# Reshaping a minibinder for a DUF6292 family protein

The surface this binder covers is one face of a helix near the target's N-terminus, together with neighbouring strands and loops. It offers aromatic rings, small side chains and a few charges. The target is a DUF6292 family protein from Pseudonocardiaceae, and the binder is a 93-residue minibinder with three helices.

Target sequence: MDADTFDRGLRAYVTAVARALGVGEESTTVDSTVPASAYLALDGTPPAFPDRELALLWDERHGWAAAVETHSGEDLLVLGYLDPA

Starting binder: SRREKYERFREEVEELIEEVSEIRERKIEEGELSEEEEAAYLAIDALAQTAMLLAFILLKGDLDDEEYEALDEFLEYFMNQFRRAVERFKALQ

A model of the two together, with the target as the first chain:
């Protein structure tokens, strides 16, 4: 699969996931370089981290994971990986 | 049909994951699961998640033609990667 085709596929995938969760494309970030990854900012805060924003991360090697942004906003704290259905 | 294609992909993923999981369980019970085999299994698990979610989106999603085409090709790519990962895991046996 060429790089442009892969990039379009990954962007469509992340958009579809975002749509299912009720968030817009503006909350998504996609990096299709190797290893491919994506980031999806959510609007909520988890009960365990009430002052931090929730995010979903995807990468080609690990799939989707739940995370929170640190207070600095530069780092993420991974909470756990989502299992396949 | 489109529906039949993606349902078959999901069935294939489920069948192969079950097969690989049974092999992994036996190796764990025997104390013979290597670090290489564990890493290979984790890669299979991640690829299965992506393929299953892509198939679900293609079956249930409200997609325009461009989104459908992009996701269909993306799923084909991940199905191929998944099958290769399963073959590599079995070759380690």
């Amino acid at each position: 699969m060429d790089a442009d085709t892969f990039d379009r596929g990954l962007r469509a995938y992340v958009t579809a996931v975002a749509r299912a969760l009720g968030v817009g494309e503006e909350s998504t970030t996609v990096d299709s370089t190797v290893p491919a990854s994506a980031y999806l900012a959510l609007d909520g805060t988890p009960p365990a981290f009430p002052d931090r924003e929730l995010a979903l991360l995807w990468d080609e090697r690990h799939g989707w994971a739940a995370a929170v942004e640190t207070h600095s906003g530069e780092d993420l704290l991974v909470l756990g990986y989502l299992d396949p259905a | 049909s489109r529906r039949e294609k993606y349902e078959r992909f999901r069935e294939e993923v489920e069948e192969l994951i079950e097969e690989v999981s049974e092999i992994r369980e036996r190796k764990i019970e025997e104390g013979e699961l290597s670090e290489e085999e564990e890493a290979a299994y984790l890669a299979i698990d991640a690829l299965a998640q992506t393929a299953m979610l892509l198939a679900f989106i293609l079956l249930k999603g409200d997609l325009d033609d461009e989104e459908y085409e992009a996701l269909d090709e993306f799923l084909e790519y991940f199905m191929n990667q998944f099958r290769r990962a399963v073959e590599r895991f079995k070759a380690l046996q």

Every structure and binding effect here is computed rather than measured, and could be mistaken. Each mutant is made from the best design so far and compared with it, and all mutations are in the binder.

## Helix 2 and the loop that follows it

The first mutant is Q49L. In helix 2, binder Gln49 rests against target Gly63 and Pro84 and hydrogen-bonds to the backbone of target Trp64 and Leu82. Adding Q49L to the binder should make binding weaker, so it is dropped. The mutant has no reliably modelled position on the target. Leucine cannot make those hydrogen bonds, which may matter in this starting background.

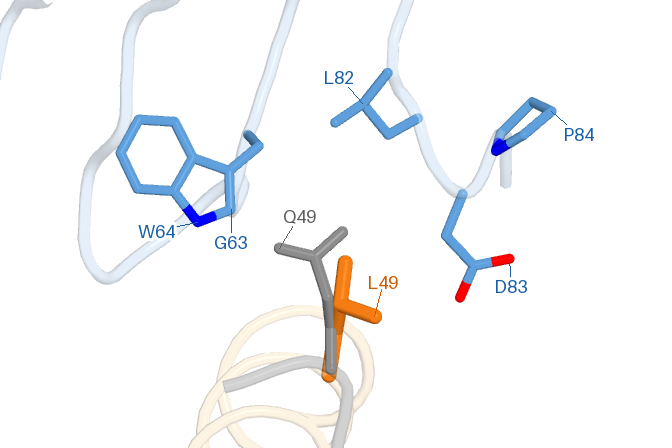
Q49L beside target Trp64, Leu82 and Pro84, with the old side chain gray, the new one orange and target residues blue. In every panel, a dashed line is a polar contact in that particular model; only those that persist from model to model count as bonds in the text.

Next comes I57Q+D62F+L63E. Binder Ile57 lies against target Tyr13 and Ala16. In the following loop, binder Asp62 makes a backbone hydrogen bond to target Arg19, which binder Leu63 only grazes. The predicted outcome is a loss of affinity, and the set is discarded. No dependable complex emerges. A polar glutamine may suit the hydrophobic patch poorly, but any of the three mutations could be responsible.

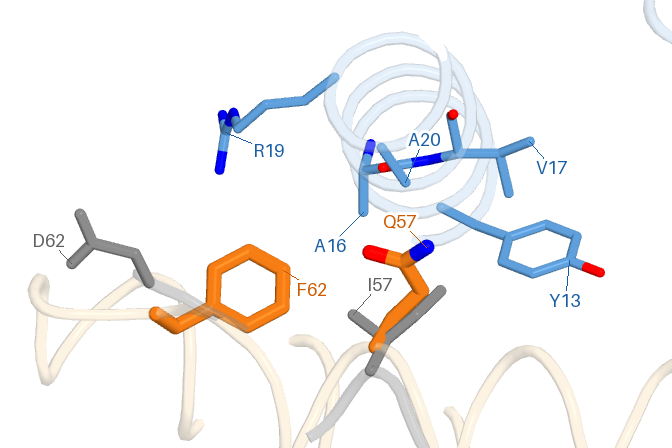
I57Q and D62F overlaid on the earlier design's pose, near target Tyr13, Ala16 and Arg19.

T50Y changes binder Thr50, which touches target Tyr13 and hydrogen-bonds to target Trp58. Its predicted effect on binding is a reduction, so threonine stays. The placement of this mutant is uncertain, though a plausible reading is that a tyrosine ring is too large for the space beside two target aromatics.

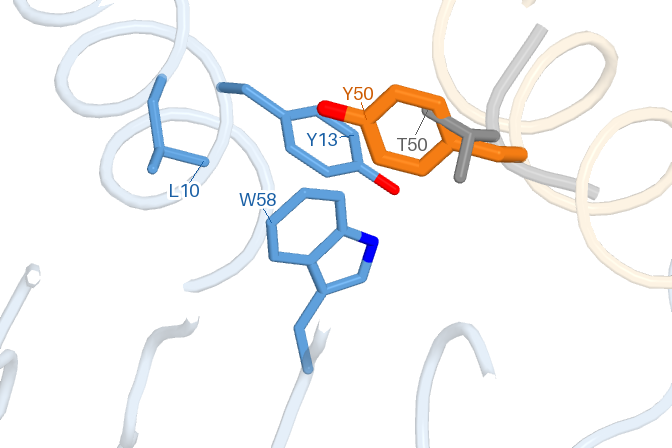
T50Y overlaid on the earlier design's pose, with target Leu10, Tyr13 and Trp58.

T50M replaces the same threonine, next to target Tyr13 and Trp58, with a flexible, nonpolar side chain. Judged against the best design so far, it confers diminished predicted binding and is set aside. Again there is no trustworthy binding geometry. Methionine is longer than threonine and a poor hydrogen-bond partner, so both size and chemistry may count against it.

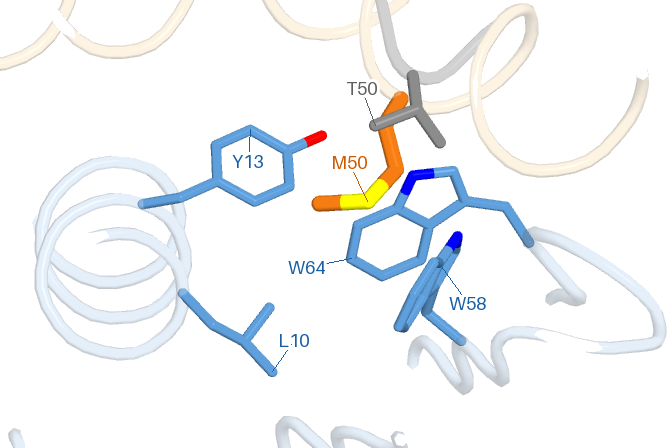
T50M among target Leu10, Tyr13, Trp58 and Trp64.

## Helices 2 and 3 around target Tyr13

In A46K+L53I+F74Y, binder Ala46 starts out against target His62 and binder Leu53 against target Tyr13. Binder Phe74, in helix 3, covers target Phe6, Gly9, Leu10 and Tyr13. Adding these mutations should weaken binding, and none is kept. Without a settled pose, the cause is open: lysine adds bulk and charge, isoleucine branches closer to the backbone, and tyrosine brings a hydroxyl to a largely nonpolar site.

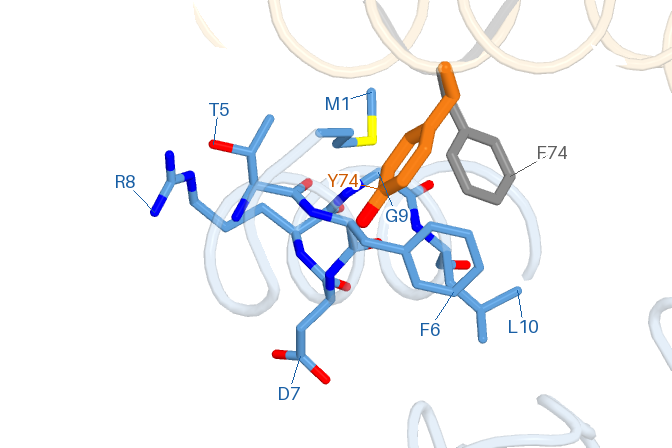
F74Y overlaid on the earlier design's pose, near target Phe6, Gly9 and Leu10.

Q49R+L53F+Y77W enlarges three binder residues: Gln49, bonded to the backbone of target Trp64 and Leu82; Leu53, on target Tyr13; and Tyr77, on target Met1 and Phe6. The prediction is a loss of affinity, so the starting design stands. The binder finds no convincing placement. Crowding is a possible explanation, though it cannot be traced to one position.

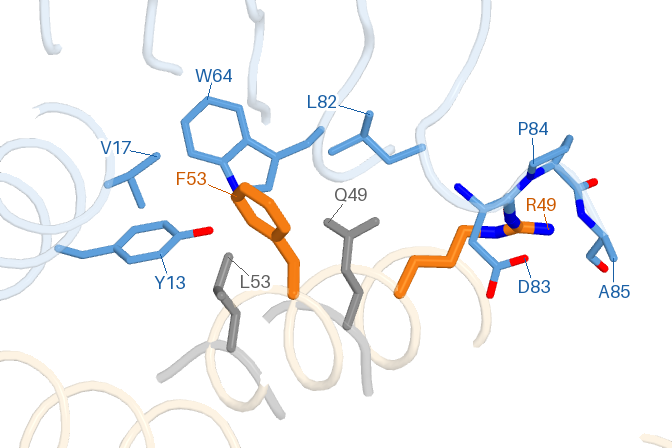
Q49R and L53F with target Tyr13, Trp64, Leu82 and Pro84.

T50D puts a carboxylate where binder Thr50 meets target Tyr13 and Trp58. The predicted effect on binding is a large improvement, and this becomes the best design so far. Asp50 hydrogen-bonds to both target residues and nestles against their rings. Elsewhere, binder Met52 reaches target Pro84, while binder Phe78 loses touch with target Glu60.

Tyrosine's hydroxyl and tryptophan's ring NH are both hydrogen-bond donors, so an aromatic patch can welcome a polar partner. A short side chain with two accepting oxygens probably satisfies them without the bulk of tyrosine or methionine.

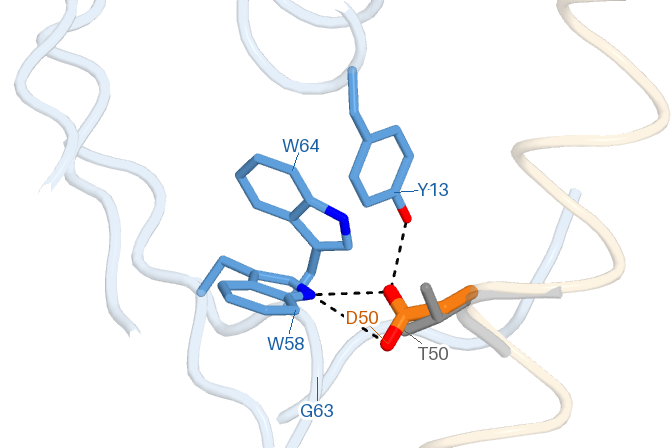
T50D beside target Tyr13, Trp58 and Trp64.

## The edges near target Arg19 and Pro84

D62N removes the charge from binder Asp62, whose link to target Arg19 is a backbone hydrogen bond. Against the T50D design, it confers essentially no change in predicted binding and is not adopted. Asn62 keeps that bond, although binder Met52 slips off target Pro84. A backbone interaction presumably depends little on this side chain's charge.

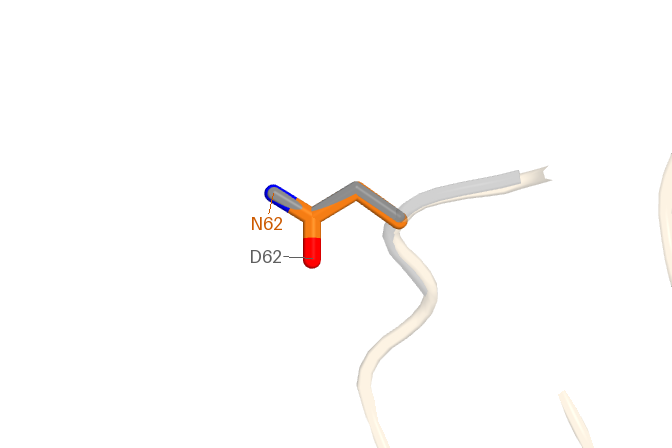
D62N in the binder's loop, with no target residue near enough to be drawn.

E38Q+Q49L+G61M alters two binder residues with no lasting target contact, Glu38 and Gly61, along with Gln49, which now touches target Pro84 and hydrogen-bonds to the backbone of target Leu82. Adding the three should make binding tighter, and all are carried forward. Leu49 sits against target Trp64, Leu82 and Pro84, Met61 spreads over target Ala16, Arg19 and Ala20, and Gln38 stays clear. Binder Asp45 and Ala48 pick up target Pro84 as Met52 lets it go.

Extra nonpolar contact at both edges is the likely benefit, but no mutation can be credited alone. Q49L by itself was unfavourable in the starting design, so Asp50 or the accompanying mutations may compensate for it or change its fit.

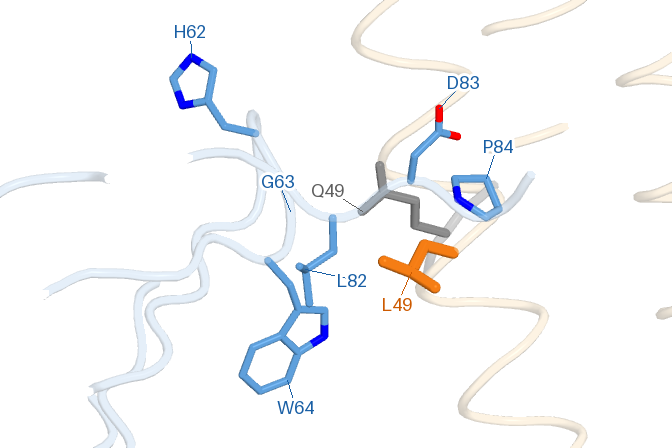
Q49L with target Trp64, Leu82 and Pro84.

In I17Y+D45S+A51V, neither binder Ile17 nor Ala51 has a steady partner on the target. Binder Asp45 touches target Pro84 but lies close to the negative charge of target Asp83. The predicted outcome is a gain of affinity, making this the best design so far. Tyr17 reaches from helix 1 to target Pro84, Ser45 only brushes target Asp83 and Pro84, and Val51 makes no lasting contact. Binder Asp50 gains a further hydrogen bond, to target Trp64. Relief of charge repulsion and an aromatic ring against proline could both help, though their shares are unknown.

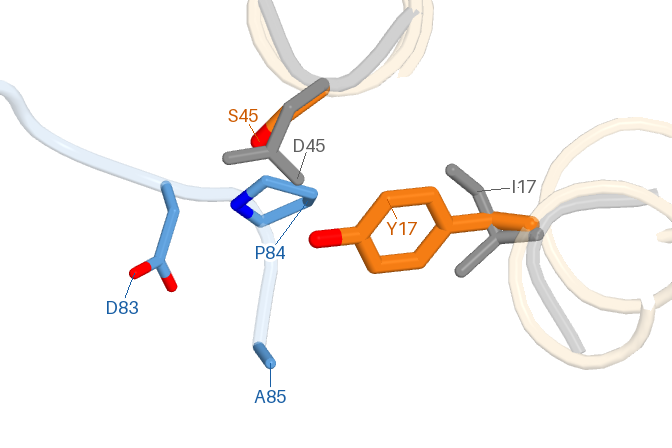
D45S and I17Y near target Asp83, Pro84 and Ala85.

## The far end of helix 2 and the face of helix 3

F56G strips the side chain from binder Phe56, which has no consistent contact with the target. The predicted effect on binding is neutral, and phenylalanine is retained. Gly56 also stays out of the interface, and binder Met61 loses target Ala20. The ring seems unimportant for recognition, although glycine generally makes helices less stable.

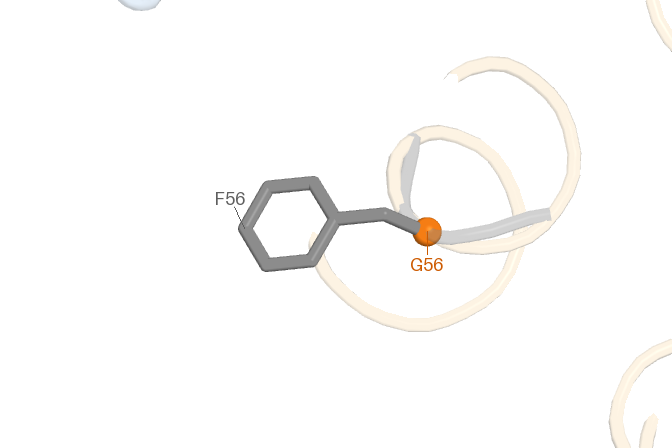
F56G on the binder, with no target residue close enough to show.

M52I+I57F+D65E combines two binder positions lacking steady contacts, Met52 and Asp65, with Ile57, which lies on target Tyr13 and Ala16. Judged against the best design so far, it leaves predicted binding about the same and is not kept. Phe57 extends its coverage to target Val17 and Ala20, Ile52 skims target Pro84, and Glu65 remains uninvolved. Binder Glu73 meets target Thr5, but binder Met61 loses target Ala20, so the phenylalanine may partly be taking over surface that was already covered.

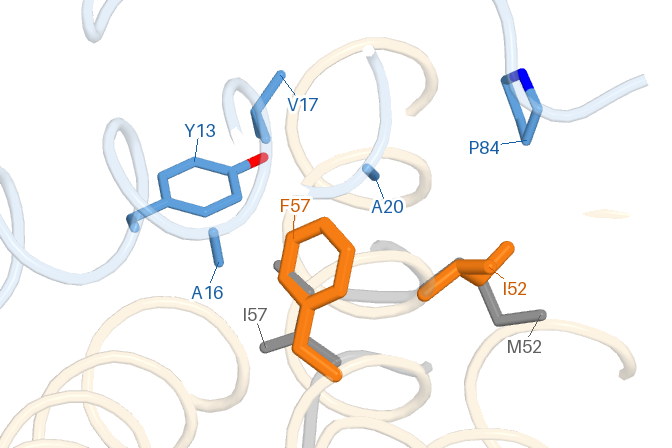
I57F and M52I with target Tyr13, Ala16, Val17, Ala20 and Pro84.

L49N+I57W+A70S changes three contacting binder residues: Leu49 on target Trp64, Leu82 and Pro84, Ile57 on target Tyr13 and Ala16, and Ala70 on target Arg8. Adding this set should make binding much weaker, and it is rejected. Asn49 holds only target Pro84, Trp57 adds target Val17, and Ser70 makes glancing contact with target Arg8, Gly9 and Ala12. The hydrogen bonds from binder Asp50 to target Trp64 and from binder Tyr77 to target Glu60 disappear, as does the contact of binder Met61 with target Ala20. Poorer packing at 49, or a shift forced by tryptophan, could underlie these scattered losses.

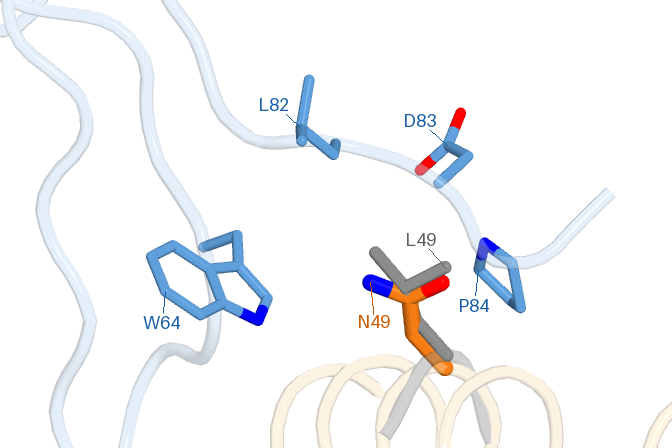
L49N beside target Trp64, Leu82 and Pro84.

In M52I+E73D+L75S, binder Glu73 lightly touches target Met1 and Thr5, while binder Met52 and Leu75 have no regular partners. No change in affinity is predicted, so the mutations are left behind. Asp73 keeps the same faint contacts, Ile52 brushes target Pro84, and Ser75 stays off the target. These positions appear too peripheral to matter much.

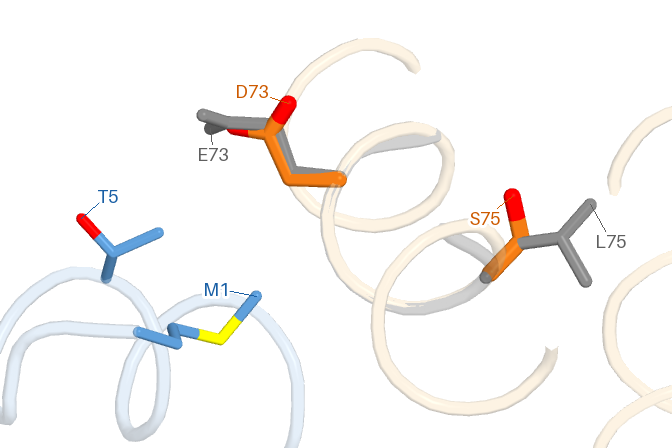
E73D and L75S, with target Met1 and Thr5.

A46M+F74H+F78W replaces binder Ala46 against target His62, binder Phe74 against target Phe6, Gly9, Leu10 and Tyr13, and binder Phe78 against target Trp58. The predicted effect on binding is a large reduction, and the set is discarded. No credible bound arrangement is found. Histidine may be too polar for its site, or the other two too bulky. Both mutants that alter Ala46 and Phe74 fare poorly, but neither separates them.

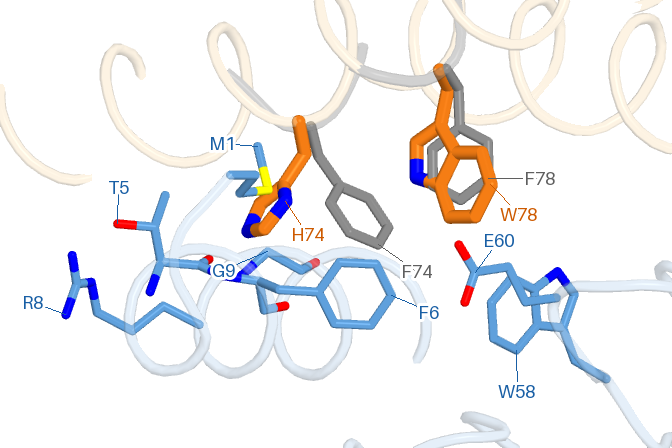
F74H and F78W overlaid on the earlier design's pose, near target Phe6, Gly9, Trp58 and Glu60.

K27L+S34T+I57F pairs the binder's non-contacting Lys27 and Ser34 with Ile57, still on target Tyr13 and Ala16. Against the best design so far, it confers no appreciable change in predicted binding and is not adopted. Leu27 and Thr34 remain outside the interface. Phe57 adds target Val17 while binder Met61 again gives up target Ala20, suggesting that the ring is tolerated but adds little.

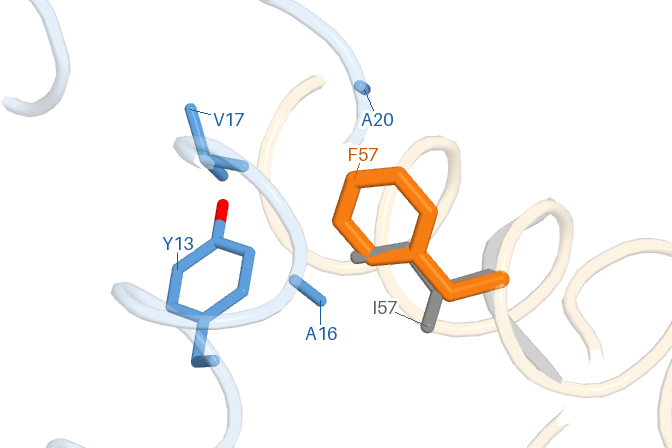
I57F against target Tyr13, Ala16, Val17 and Ala20.

## The interface as a whole

The best design overall carries I17Y+E38Q+D45S+Q49L+T50D+A51V+G61M. It is predicted to bind far better than the start, with a confidently modelled interface.

Final binder: SRREKYERFREEVEELYEEVSEIRERKIEEGELSEEEQAAYLAISALALDVMLLAFILLKMDLDDEEYEALDEFLEYFMNQFRRAVERFKALQ

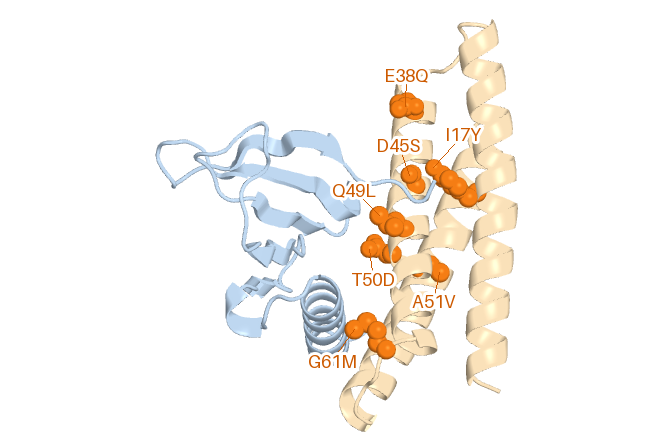
The final complex, with the target pale blue, the binder pale orange and side chains that differ from the start as orange spheres.

Above all, the predictions favor a short hydrogen-bond acceptor at binder position 50, where aspartate engages target Tyr13, Trp58 and Trp64. Around it they favor a hydrophobic surface: binder Leu53, Leu54, Ile57, Leu71 and Phe74 surround target Tyr13, binder Tyr77 and Phe78 cover target Phe6 and Trp58 respectively, and small Ala46 fits against target His62.

At the edges, the favored combination places binder Leu49 and Tyr17 on target Pro84, a neutral serine at 45 near target Asp83, and Met61 along the target helix, although these all arrive in groups. Binder Glu67 keeps its salt bridge to target Arg19.

The predictions argue against long or bulky residues at binder position 50 and, less firmly, against an acid at 45, enlarging Ala46, making Phe74 more polar, or putting glutamine or tryptophan at 57. Leucine at 49 is favored only together with the other retained mutations.